# Designing a Nanobody Against MfpA: Substitutions at the Interface

## The starting design

The target was the pentapeptide repeat protein MfpA from Pedobacter sp., possibly a single domain of it. Proteins of this family typically coil into a right-handed beta-helix.

Target sequence: MNSNYVADKSFEKTDFRTIGLPSGEYEACRFTDCDFSECDFSNFSFTDCEFVDSNLSLVKLIYTGFRDVRFTCCKMMGLHFDQCNDFGLSFSFDKCVLDQSVFFRKKLKKIIFKNCQLK

The binder was a nanobody, a single antibody domain that usually meets its target through three loops, CDR1, CDR2 and CDR3. Residues are numbered sequentially along each chain.

Starting binder sequence: QVQLQESGGGLVQAGGSLRLSCAASGTTIRFYVVGWYRQAPGKEREFVATIYDDDLLFYADSVKGRFTISRDNAKNTVYLQMNSLKPEDTAVYYCAVSARGRGSNTYWGQGTQVTVSS

Modelled complex:
């Protein structure tokens, strides 16, 4: 078993579009001012993570786990959250652009949106 | 301006070893992350290994246990030790570095060919 496990790391000001974020489990990590647009987060797991001032537009989220994840000031257009792993799913959005993103229809009432754009 | 030069590629029989080097010049950039990537003919470029400035390491599943990334900060050089090579490892290998900062702070080398014969 060789899955990556990363805890307590801050990733800052990095253009991941070409180098990619390595697949794995991320716990208590902070991603600030990073560009993940069009990256593939399939089968990643994020727990107690925070994304700030980051671009996640068009990221693939097939079976992606999110538990206690916060998004602040992020560009998050065209995301398919309905494809995420729903085990323990919890996240919140503050000041995010979520245009053309798709969510679980039964879980919309449990998702916190503050000052977000959802066209 | 950061310039990257890969070396150490070549032709090797299956089961053999190669060590790739990536020498960086351009003294104004501190590397946040350094990585190796490869591209086989007709395929998309794929991740091989990265090392961050705090020595956090990542490997693709296909190379774990066979490849080792390392660096020598005094020489501005990154290495990829490739053991137990397989024909499936045949590709052009690129090194890439990224510095912290907004904008395009990622630099790529020209690539070095690795060919593993069966």
């Amino acid at each position: 078993m060789n899955s990556n496990y990363v805890a307590d790391k801050s990733f800052e000001k990095t253009d991941f579009r070409t180098i990619g974020l390595p697949s794995g489990e991320y716990e208590a990590c902070r991603f600030t001012d990073c560009d993940f647009s069009e990256c593939d987060f399939s089968n990643f797991s994020f727990t107690d993570c925070e994304f700030v001032d980051s671009n996640l537009s068009l990221v693939k989220l097939i079976y992606t786990g999110f538990r206690d994840v916060r998004f602040t000031c992020c560009k998050m257009m065209g995301l398919h959250f309905d494809q995420c792993n729903d085990f323990g799913l919890s996240f919140s959005f503050d000041k995010c652009v979520l245009d053309q993103s798709v969510f679980f229809r039964k879980k919309l009432k449990k998702i916190i949106f503050k000052n977000c754009q959802l066209k | 301006q950061v310039q990257l030069q890969e070396s150490g590629g070549g032709l090797v029989q299956a089961g053999g070893s190669l060590r790739l080097s990536c020498a960086a010049s351009g003294t104004t950039i501190r590397f946040y992350v350094v990585g190796w990537y490869r591209q086989a003919p007709g395929k998309e470029r794929e991740f091989v290994a990265t090392i961050y400035d705090d020595d956090l390491l990542f490997y693709a599943d296909s190379v774990k246990g066979r490849f080792t990334i390392s660096r020598d900060n005094a020489k501005n050089t990154v290495y990829l030790q490739m053991n137990s090579l397989k024909p499936e490892d045949t590709a052009v290998y690129y090194c890439a570095v990224s510095a912290r900062g907004r904008g395009s702070n990622t630099y790529w080398g020209q690539g070095t060919q690795v060919t593993v014969s069966s």

Every structure and every verdict on binding below was computed; none was measured. The starting design had no reliable predicted placement on the target, so none of its contacts could be read. In each trial, substitutions were made in the best design so far, and the result was kept only if predicted binding improved. Before reading each outcome, try to guess it from the chemistry.

## Trial 1: R100→I and R102→G

Both substitutions fell in CDR3 and removed a positive charge: R100→I left a greasy side chain, R102→G none at all. What the arginines touched was unknown, since the starting pose was unreliable.

Predicted binding of the target by this binder after the two substitutions deteriorated, and the starting design remained the best so far. The variant had no trustworthy pose either, so contacts cannot explain the result.

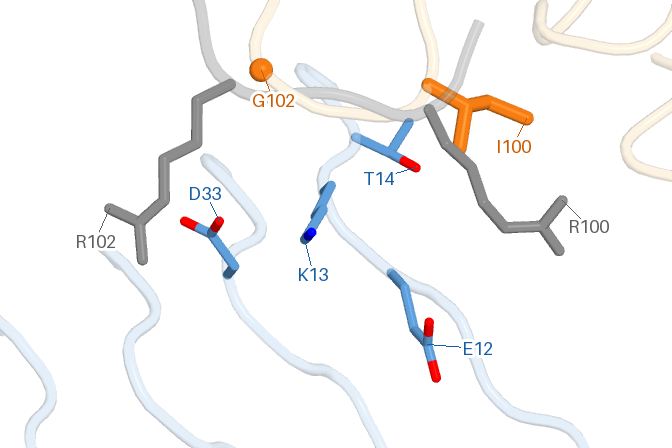
Close-up of R100→I and R102→G near target residues E12, K13, T14 and D33, with the old side chains gray, the new ones orange and the target's residues blue. The close-ups each come from a single predicted structure, whose polar contacts are dashed; the text counts only contacts that most of the models share.

## Trial 2: A96→R, R102→K and T106→G

All three positions lie in CDR3. A96→R added a long, charged side chain, R102→K kept the positive charge, and T106→G removed a small polar side chain. The old contacts were again unknown.

When these substitutions were introduced into the best design so far, binding to the target was predicted to be weakened, so the starting design was retained. With no dependable pose before or after, the cause stays open.

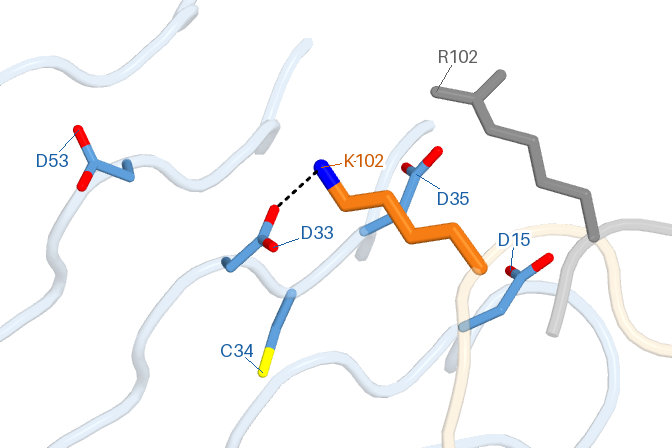
Close-up of R102→K near target residues D15, D33, C34, D35 and D53, with the old binder laid onto the new pose.

## Trial 3: S104→K and T106→V

Two small polar CDR3 residues were replaced, S104 by a long, positively charged lysine and T106 by a greasy valine. Neither had a readable contact beforehand.

For this variant, binding to the target probably improved, and by a large margin; it became the best design so far. A confident pose now appeared. K104 formed a salt bridge with target D33, packed against K13, T14, D15 and C34, and made a backbone-to-backbone hydrogen bond with D15. V106 packed against D15 and I19. Opposite charges at K104 and D33 plausibly helped, but the two substitutions were not separated.

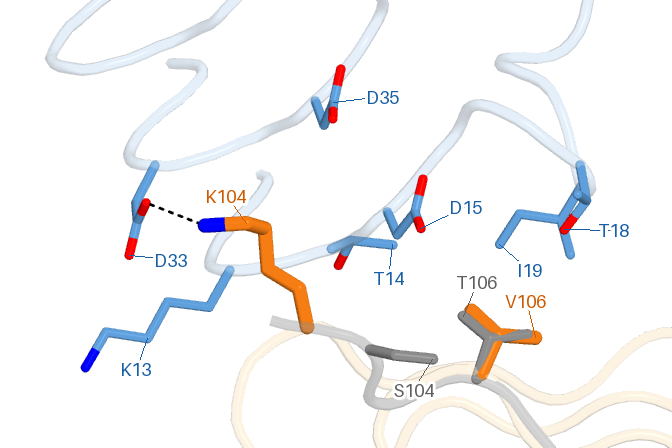
Close-up of S104→K and T106→V near target residues K13, T14, D15, D33 and D35, with the old binder laid onto the new pose.

## Trial 4: T50→I, L56→E and V106→H

In CDR2, T50 only grazed target P22, while L56 packed against K9. In CDR3, V106 packed against D15 and I19. The replacements were greasy, acidic and polar aromatic, respectively.

Once these substitutions were made, the interaction with the target was, by prediction, severely undermined, and the Trial 3 design stood. No reliable pose remained to show new contacts. Losing greasy surface at L56 and V106 may have contributed, though no single change can be blamed.

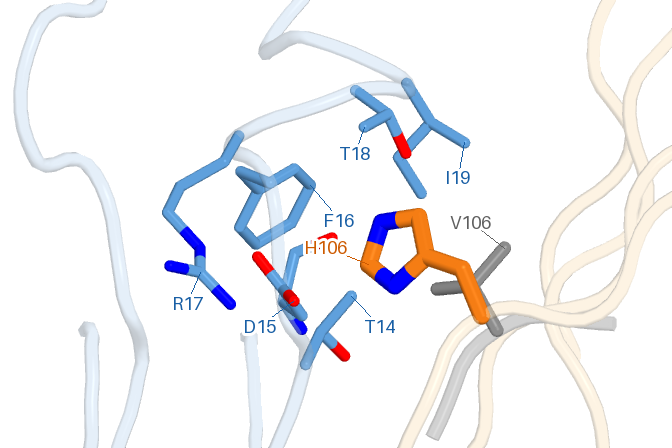
Close-up of V106→H near target residues T14, D15, T18 and I19, with the variant laid onto the earlier design's pose.

## Trial 5: T50→S, L56→G and K104→L

T50 made its slight contact with target P22, and L56 packed against K9. K104 held the salt bridge with D33, the backbone hydrogen bond with D15, and packing against K13, T14, D15 and C34.

Predicted binding of the target by this binder after the three substitutions deteriorated greatly, so the best design so far was unchanged. The confident pose was lost. Leucine cannot supply the charge that lysine offered D33, a likely part of the cost, but L56 had also lost its side chain.

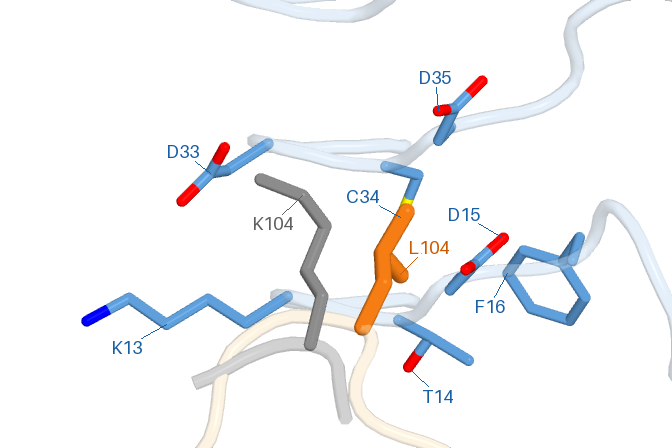
Close-up of K104→L near target residues K13, T14, D15, D33 and D35, with the variant laid onto the earlier design's pose.

## Trial 6: Y32→K and L56→W

In CDR1, the Y32 side chain hydrogen-bonded to the backbone of target S10 and E12. In CDR2, L56 packed against K9. Lysine brought a charge to the first site, tryptophan a much larger ring to the second.

When both substitutions were introduced into the best design so far, binding to the target was predicted to be far weaker, and neither was kept. The new contacts could not be read. Lysine lacks tyrosine's hydroxyl and aromatic ring, which may have mattered, but the effect of L56→W is not separable.

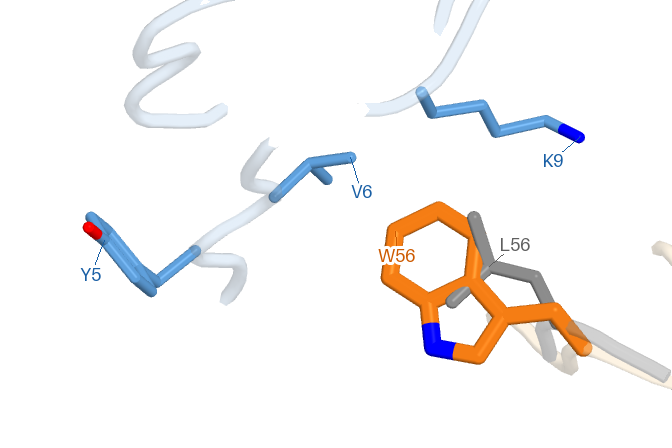
Close-up of L56→W near target residues Y5, V6 and K9, with the variant laid onto the earlier design's pose.

## Trial 7: Y52→S and D54→Y

Both positions are in CDR2. Y52 packed against target K9 and F11, and D54 formed a salt bridge with K9. Serine is much smaller than tyrosine, and tyrosine lacks aspartate's charge.

For this variant, binding to the target probably deteriorated sharply, leaving the Trial 3 design in place. The model no longer settled on a pose. One plausible reading is that K9 lost both its aromatic neighbor and its acidic partner.

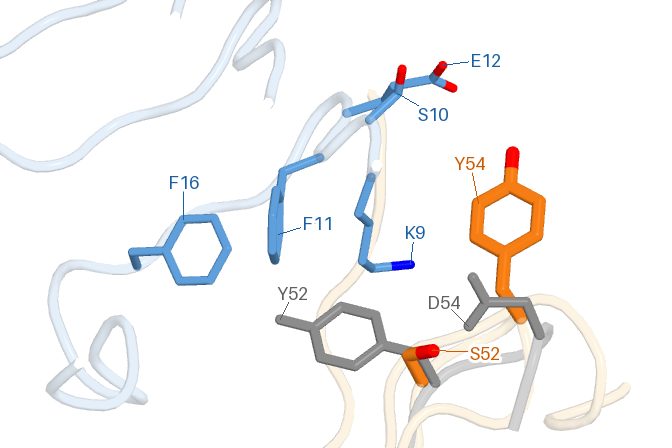
Close-up of Y52→S and D54→Y near target residues K9, F11, E12 and F16, with the variant laid onto the earlier design's pose.

## Trial 8: Y52→W and V106→A

Y52 packed against target K9 and F11, and V106 against D15 and I19. Tryptophan kept an aromatic ring at the first site, while alanine kept only a small greasy group at the second.

Once these substitutions were made, the interaction with the target was predicted to be heavily undermined, so the best design so far was kept. Without a confident pose, the new contacts are unknown. Alanine's smaller greasy surface is a possible cause, not an isolated one.

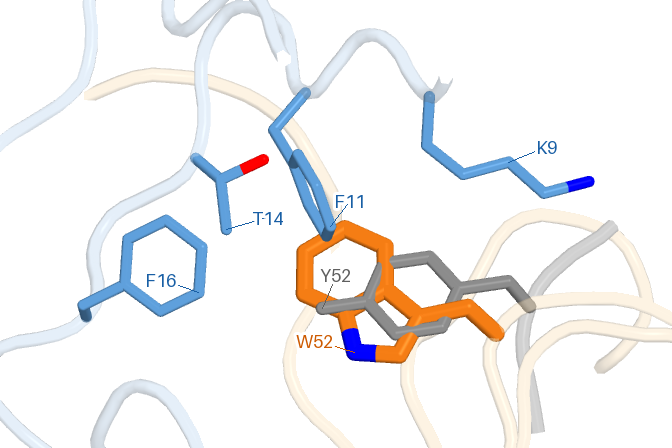
Close-up of Y52→W near target residues K9, F11, T14 and F16.

## Trial 9: I29→Y, S98→Q and A99→L

In CDR1, I29 had no steady target contact. In CDR3, neither did A99, while S98 only brushed K13 and T14. Glutamine extended the polar side chain at position 98; tyrosine and leucine enlarged the other two.

Predicted binding of the target by this binder after the three substitutions improved by a large margin, and all three were carried forward. The Q98 side chain hydrogen-bonded to the backbone of target K13 and D15 and packed against T14 and I19. Y29 and L99 still lacked steady contacts.

Elsewhere, Y32 gained a hydrogen bond and packing with T14 but lost its bond to S10; V33 gained packing against I19, while W108 lost it. K104 lost its backbone bond with D15. Glutamine's longer polar side chain may explain part of the gain, but the three changes were never tested apart.

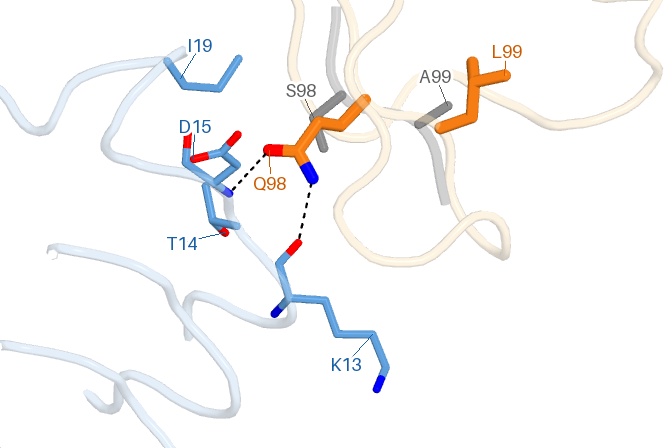
Close-up of S98→Q and A99→L near target residues K13, T14, D15 and I19.

## Trial 10: D54→E and K104→S

D54 packed against target K9 and formed a salt bridge with it. K104 paired with D33, where its side chain also hydrogen-bonded to the backbone, and packed against K13, T14, D15 and D35. Glutamate kept the acid on a longer side chain; serine removed the lysine's charge.

When both substitutions were introduced into the best design so far, binding to the target was predicted to be much weaker, and the Trial 9 design stood. No firm pose survived. Loss of the charge facing D33 is a likely contributor.

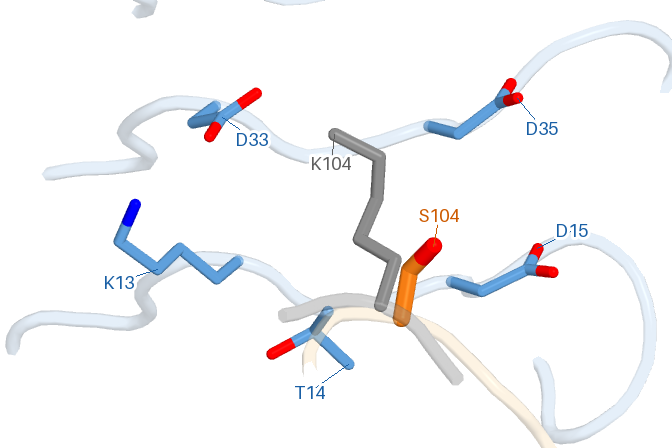
Close-up of K104→S near target residues K13, T14, D15, D33 and D35.

## Trial 11: V33→E and T50→S

V33, in CDR1, packed against target I19. T50, in CDR2, touched I19 only lightly. Glutamate put a negative charge where valine had been, while serine stayed small and polar.

For this variant, binding to the target probably deteriorated greatly, so neither substitution was retained. Its placement was too uncertain to show contacts. A charged group is a poor match for greasy I19, which may account for some of the loss.

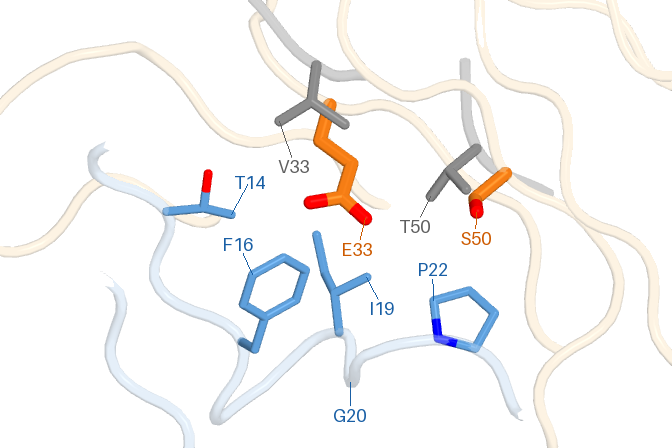
Close-up of V33→E and T50→S near target residues T14, F16, I19 and P22.

## Trial 12: Q98→S and K104→S

The Q98 side chain hydrogen-bonded to the backbone of target K13 and D15 and packed against T14 and I19. K104 held its salt bridge and backbone hydrogen bond at D33. Both became short, neutral serines.

Once these substitutions were made, the interaction with the target was predicted to be strongly undermined, and the best design so far was unchanged. The confident pose disappeared. Serine is shorter than either residue and lacks lysine's charge, a reasonable explanation for the pair but not for either alone.

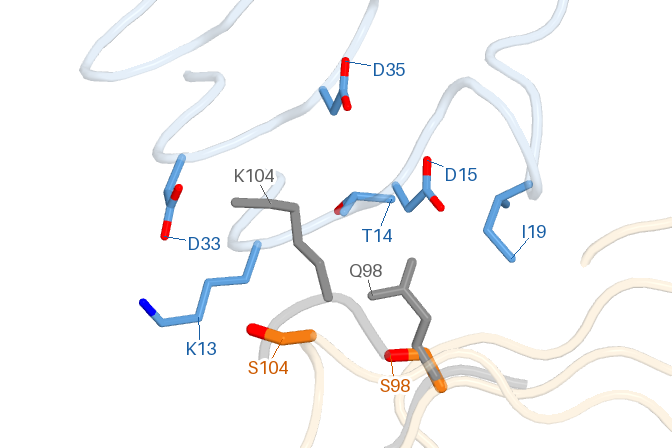
Close-up of Q98→S and K104→S near target residues K13, T14, D15, I19 and D33, with the variant laid onto the earlier design's pose.

## Trial 13: F58→I, G103→D and K104→Y

F58, in CDR2, packed against target N4, V6 and P22. In CDR3, G103 made only slight contact with K13, while K104 paired with D33. The changes swapped an aromatic for a smaller greasy residue, added an acid, and replaced lysine with a neutral ring.

Predicted binding of the target by this binder after these substitutions deteriorated by a large margin, so none was kept. No contacts could be read with confidence. Tyrosine cannot replace lysine's positive charge, one likely cost among three changes.

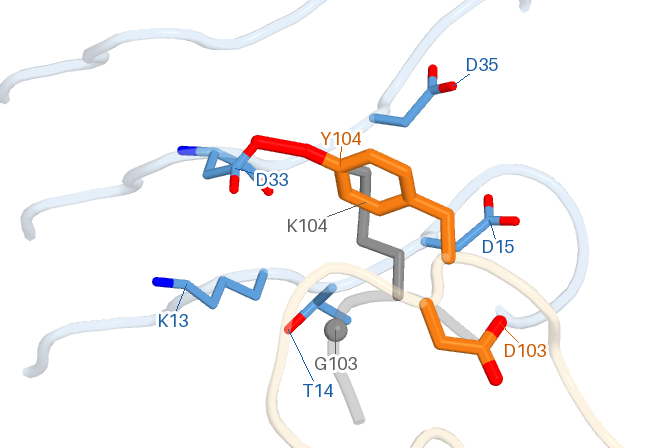
Close-up of G103→D and K104→Y near target residues K13, T14, D15, D33 and D35.

## Trial 14: Y52→W, L57→I and R100→A

Y52 packed against target K9 and F11, L57 had no steady contact, and R100 formed a salt bridge with E12. Tryptophan enlarged the ring, isoleucine stayed greasy, and alanine removed the arginine's charge.

When these substitutions were introduced into the best design so far, predicted binding to the target was left essentially unchanged, and the Trial 9 design was retained. W52 still packed against K9 and F11 and added T14 and F16. A100 touched nothing steadily, Y32 lost its contacts with T14, and D54 no longer packed against K9. The salt bridge with E12 therefore seems dispensable, at least in this combination.

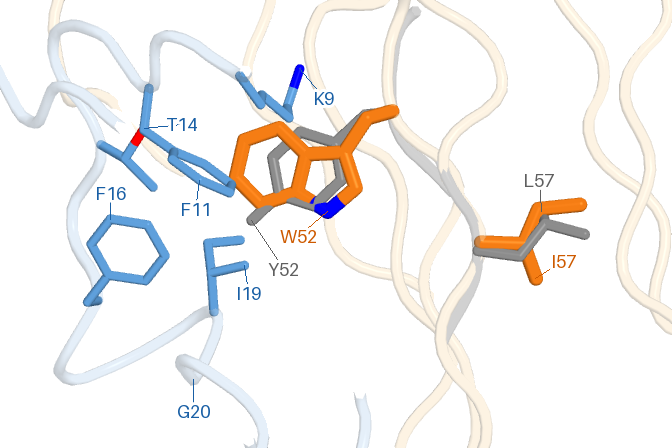
Close-up of Y52→W and L57→I near target residues K9, F11, T14 and F16.

## Trial 15: Y32→W, L56→P and G103→D

The Y32 side chain hydrogen-bonded to the backbone of target E12, and the residue also bonded to and packed against T14. L56 packed against K9 and F11, and G103 lightly met K13. The newcomers were a larger ring, a rigid proline and an acid.

For this variant, binding to the target probably deteriorated substantially, leaving the best design so far in place. The pose became unreliable. Tryptophan lacks tyrosine's hydroxyl, a possible reason, though two other changes came with it.

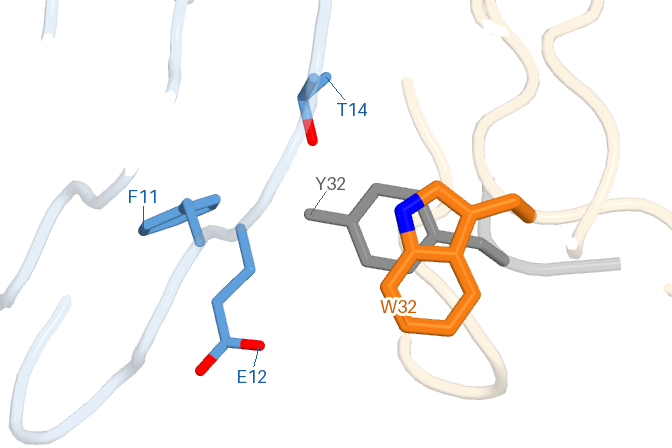
Close-up of Y32→W near target residues F11, E12 and T14.

## Trial 16: V33→I, D54→N and K104→E

V33 packed against target I19, D54 paired with K9, and K104 paired with D33. Isoleucine remained greasy, asparagine removed a negative charge, and glutamate reversed a positive one.

Once these substitutions were made, the interaction with the target was predicted to be badly undermined, and none was carried forward. No settled pose showed where the new side chains went. Glutamate would place like charges together near D33, a probable source of trouble.

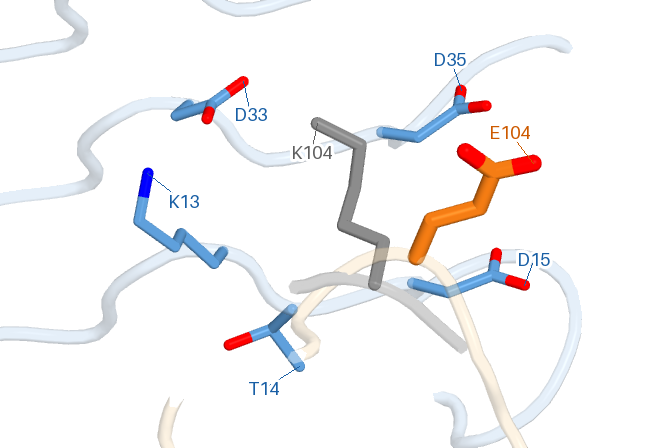
Close-up of K104→E near target residues K13, T14, D15, D33 and D35, with the variant laid onto the earlier design's pose.

## Trial 17: Y52→F, L56→G and K104→R

Y52 and L56 both packed against target K9 and F11, while K104 paired with D33. Phenylalanine kept the ring without its hydroxyl, glycine removed a greasy side chain, and arginine preserved the positive charge.

Predicted binding of the target by this binder after the three substitutions deteriorated greatly, so the Trial 9 design stood. The pose was no longer confident. Lost charge cannot be the explanation here; the missing L56 side chain may be, but the trial does not isolate it.

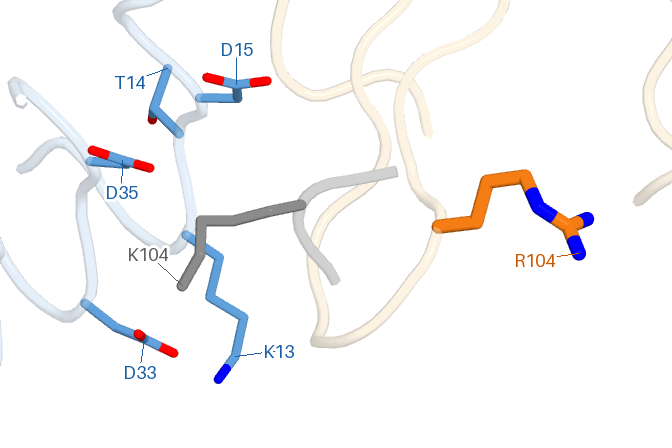
Close-up of K104→R near target residues K13, T14, D15, D33 and D35, with the variant laid onto the earlier design's pose.

## Trial 18: V34→A, R100→S and R102→L

V34, in CDR1, and R102, in CDR3, had no steady target contact. R100 formed the salt bridge with target E12. The replacements were smaller at V34, and uncharged at both arginines.

When these substitutions were introduced into the best design so far, binding to the target was predicted to be about the same, so they were not adopted. None of the new residues made a steady contact. V106 gained packing against I19, and Y32 lost its contacts with T14. As in Trial 14, binding appeared to tolerate losing the salt bridge with E12.

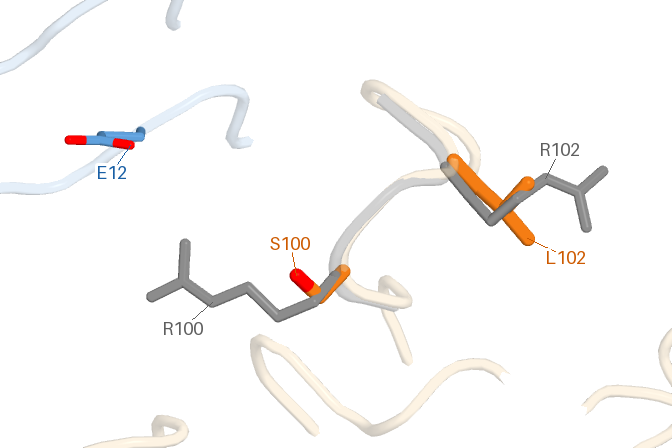
Close-up of R100→S and R102→L near target residue E12.

## The final design

The best design overall was the one from Trial 9, predicted to bind far better than the start. It carried I29→Y, S98→Q, A99→L, S104→K and T106→V.

Final binder sequence: QVQLQESGGGLVQAGGSLRLSCAASGTTYRFYVVGWYRQAPGKEREFVATIYDDDLLFYADSVKGRFTISRDNAKNTVYLQMNSLKPEDTAVYYCAVQLRGRGKNVYWGQGTQVTVSS

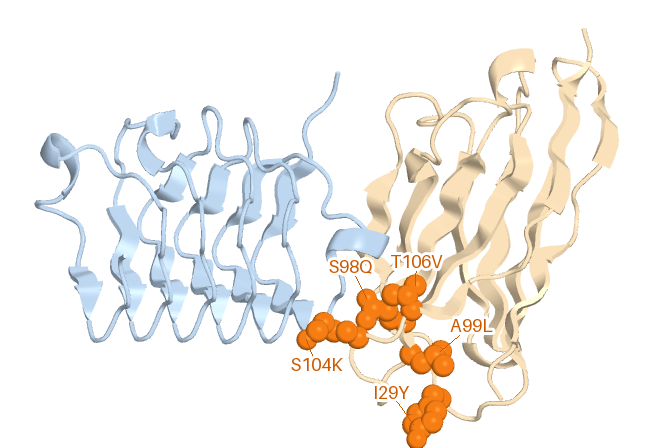
The whole final complex, with the target pale blue, the binder pale orange, and the side chains that differ from the start shown as orange spheres.

## What this target wants from a binder

The predictions favored a positively charged lysine at binder position 104, facing target D33. Leucine, serine, tyrosine, glutamate and even arginine all accompanied large losses, though never as lone changes. Position 98 appeared to suit glutamine, long enough and polar enough to reach the backbone of K13 and D15.

Around target K9 and F11, the favored surface combined an aromatic residue at 52, an acid at 54 and leucine at 56. Tryptophan at 52 was tolerated in one combination, whereas every replacement tried at 54 or 56 came with a large loss. Y32 seemed worth keeping for its contacts with E12 and T14, although losing those with T14 was tolerated twice.

Near I19, greasy residues at 33 and 106 fit best. Framework residues also contributed: Y37 met I19, F47 met P22, and W108 met T18. F58 covered N4, V6 and P22, but was replaced only once, alongside other changes.

The predictions advise against removing or reversing the charge at 104, putting acid at 33, or trimming 56 and 106. R100 looked freer to vary, since its salt bridge with E12 was lost twice at little predicted cost. Because substitutions were always made in groups, these remain preferences to test one at a time.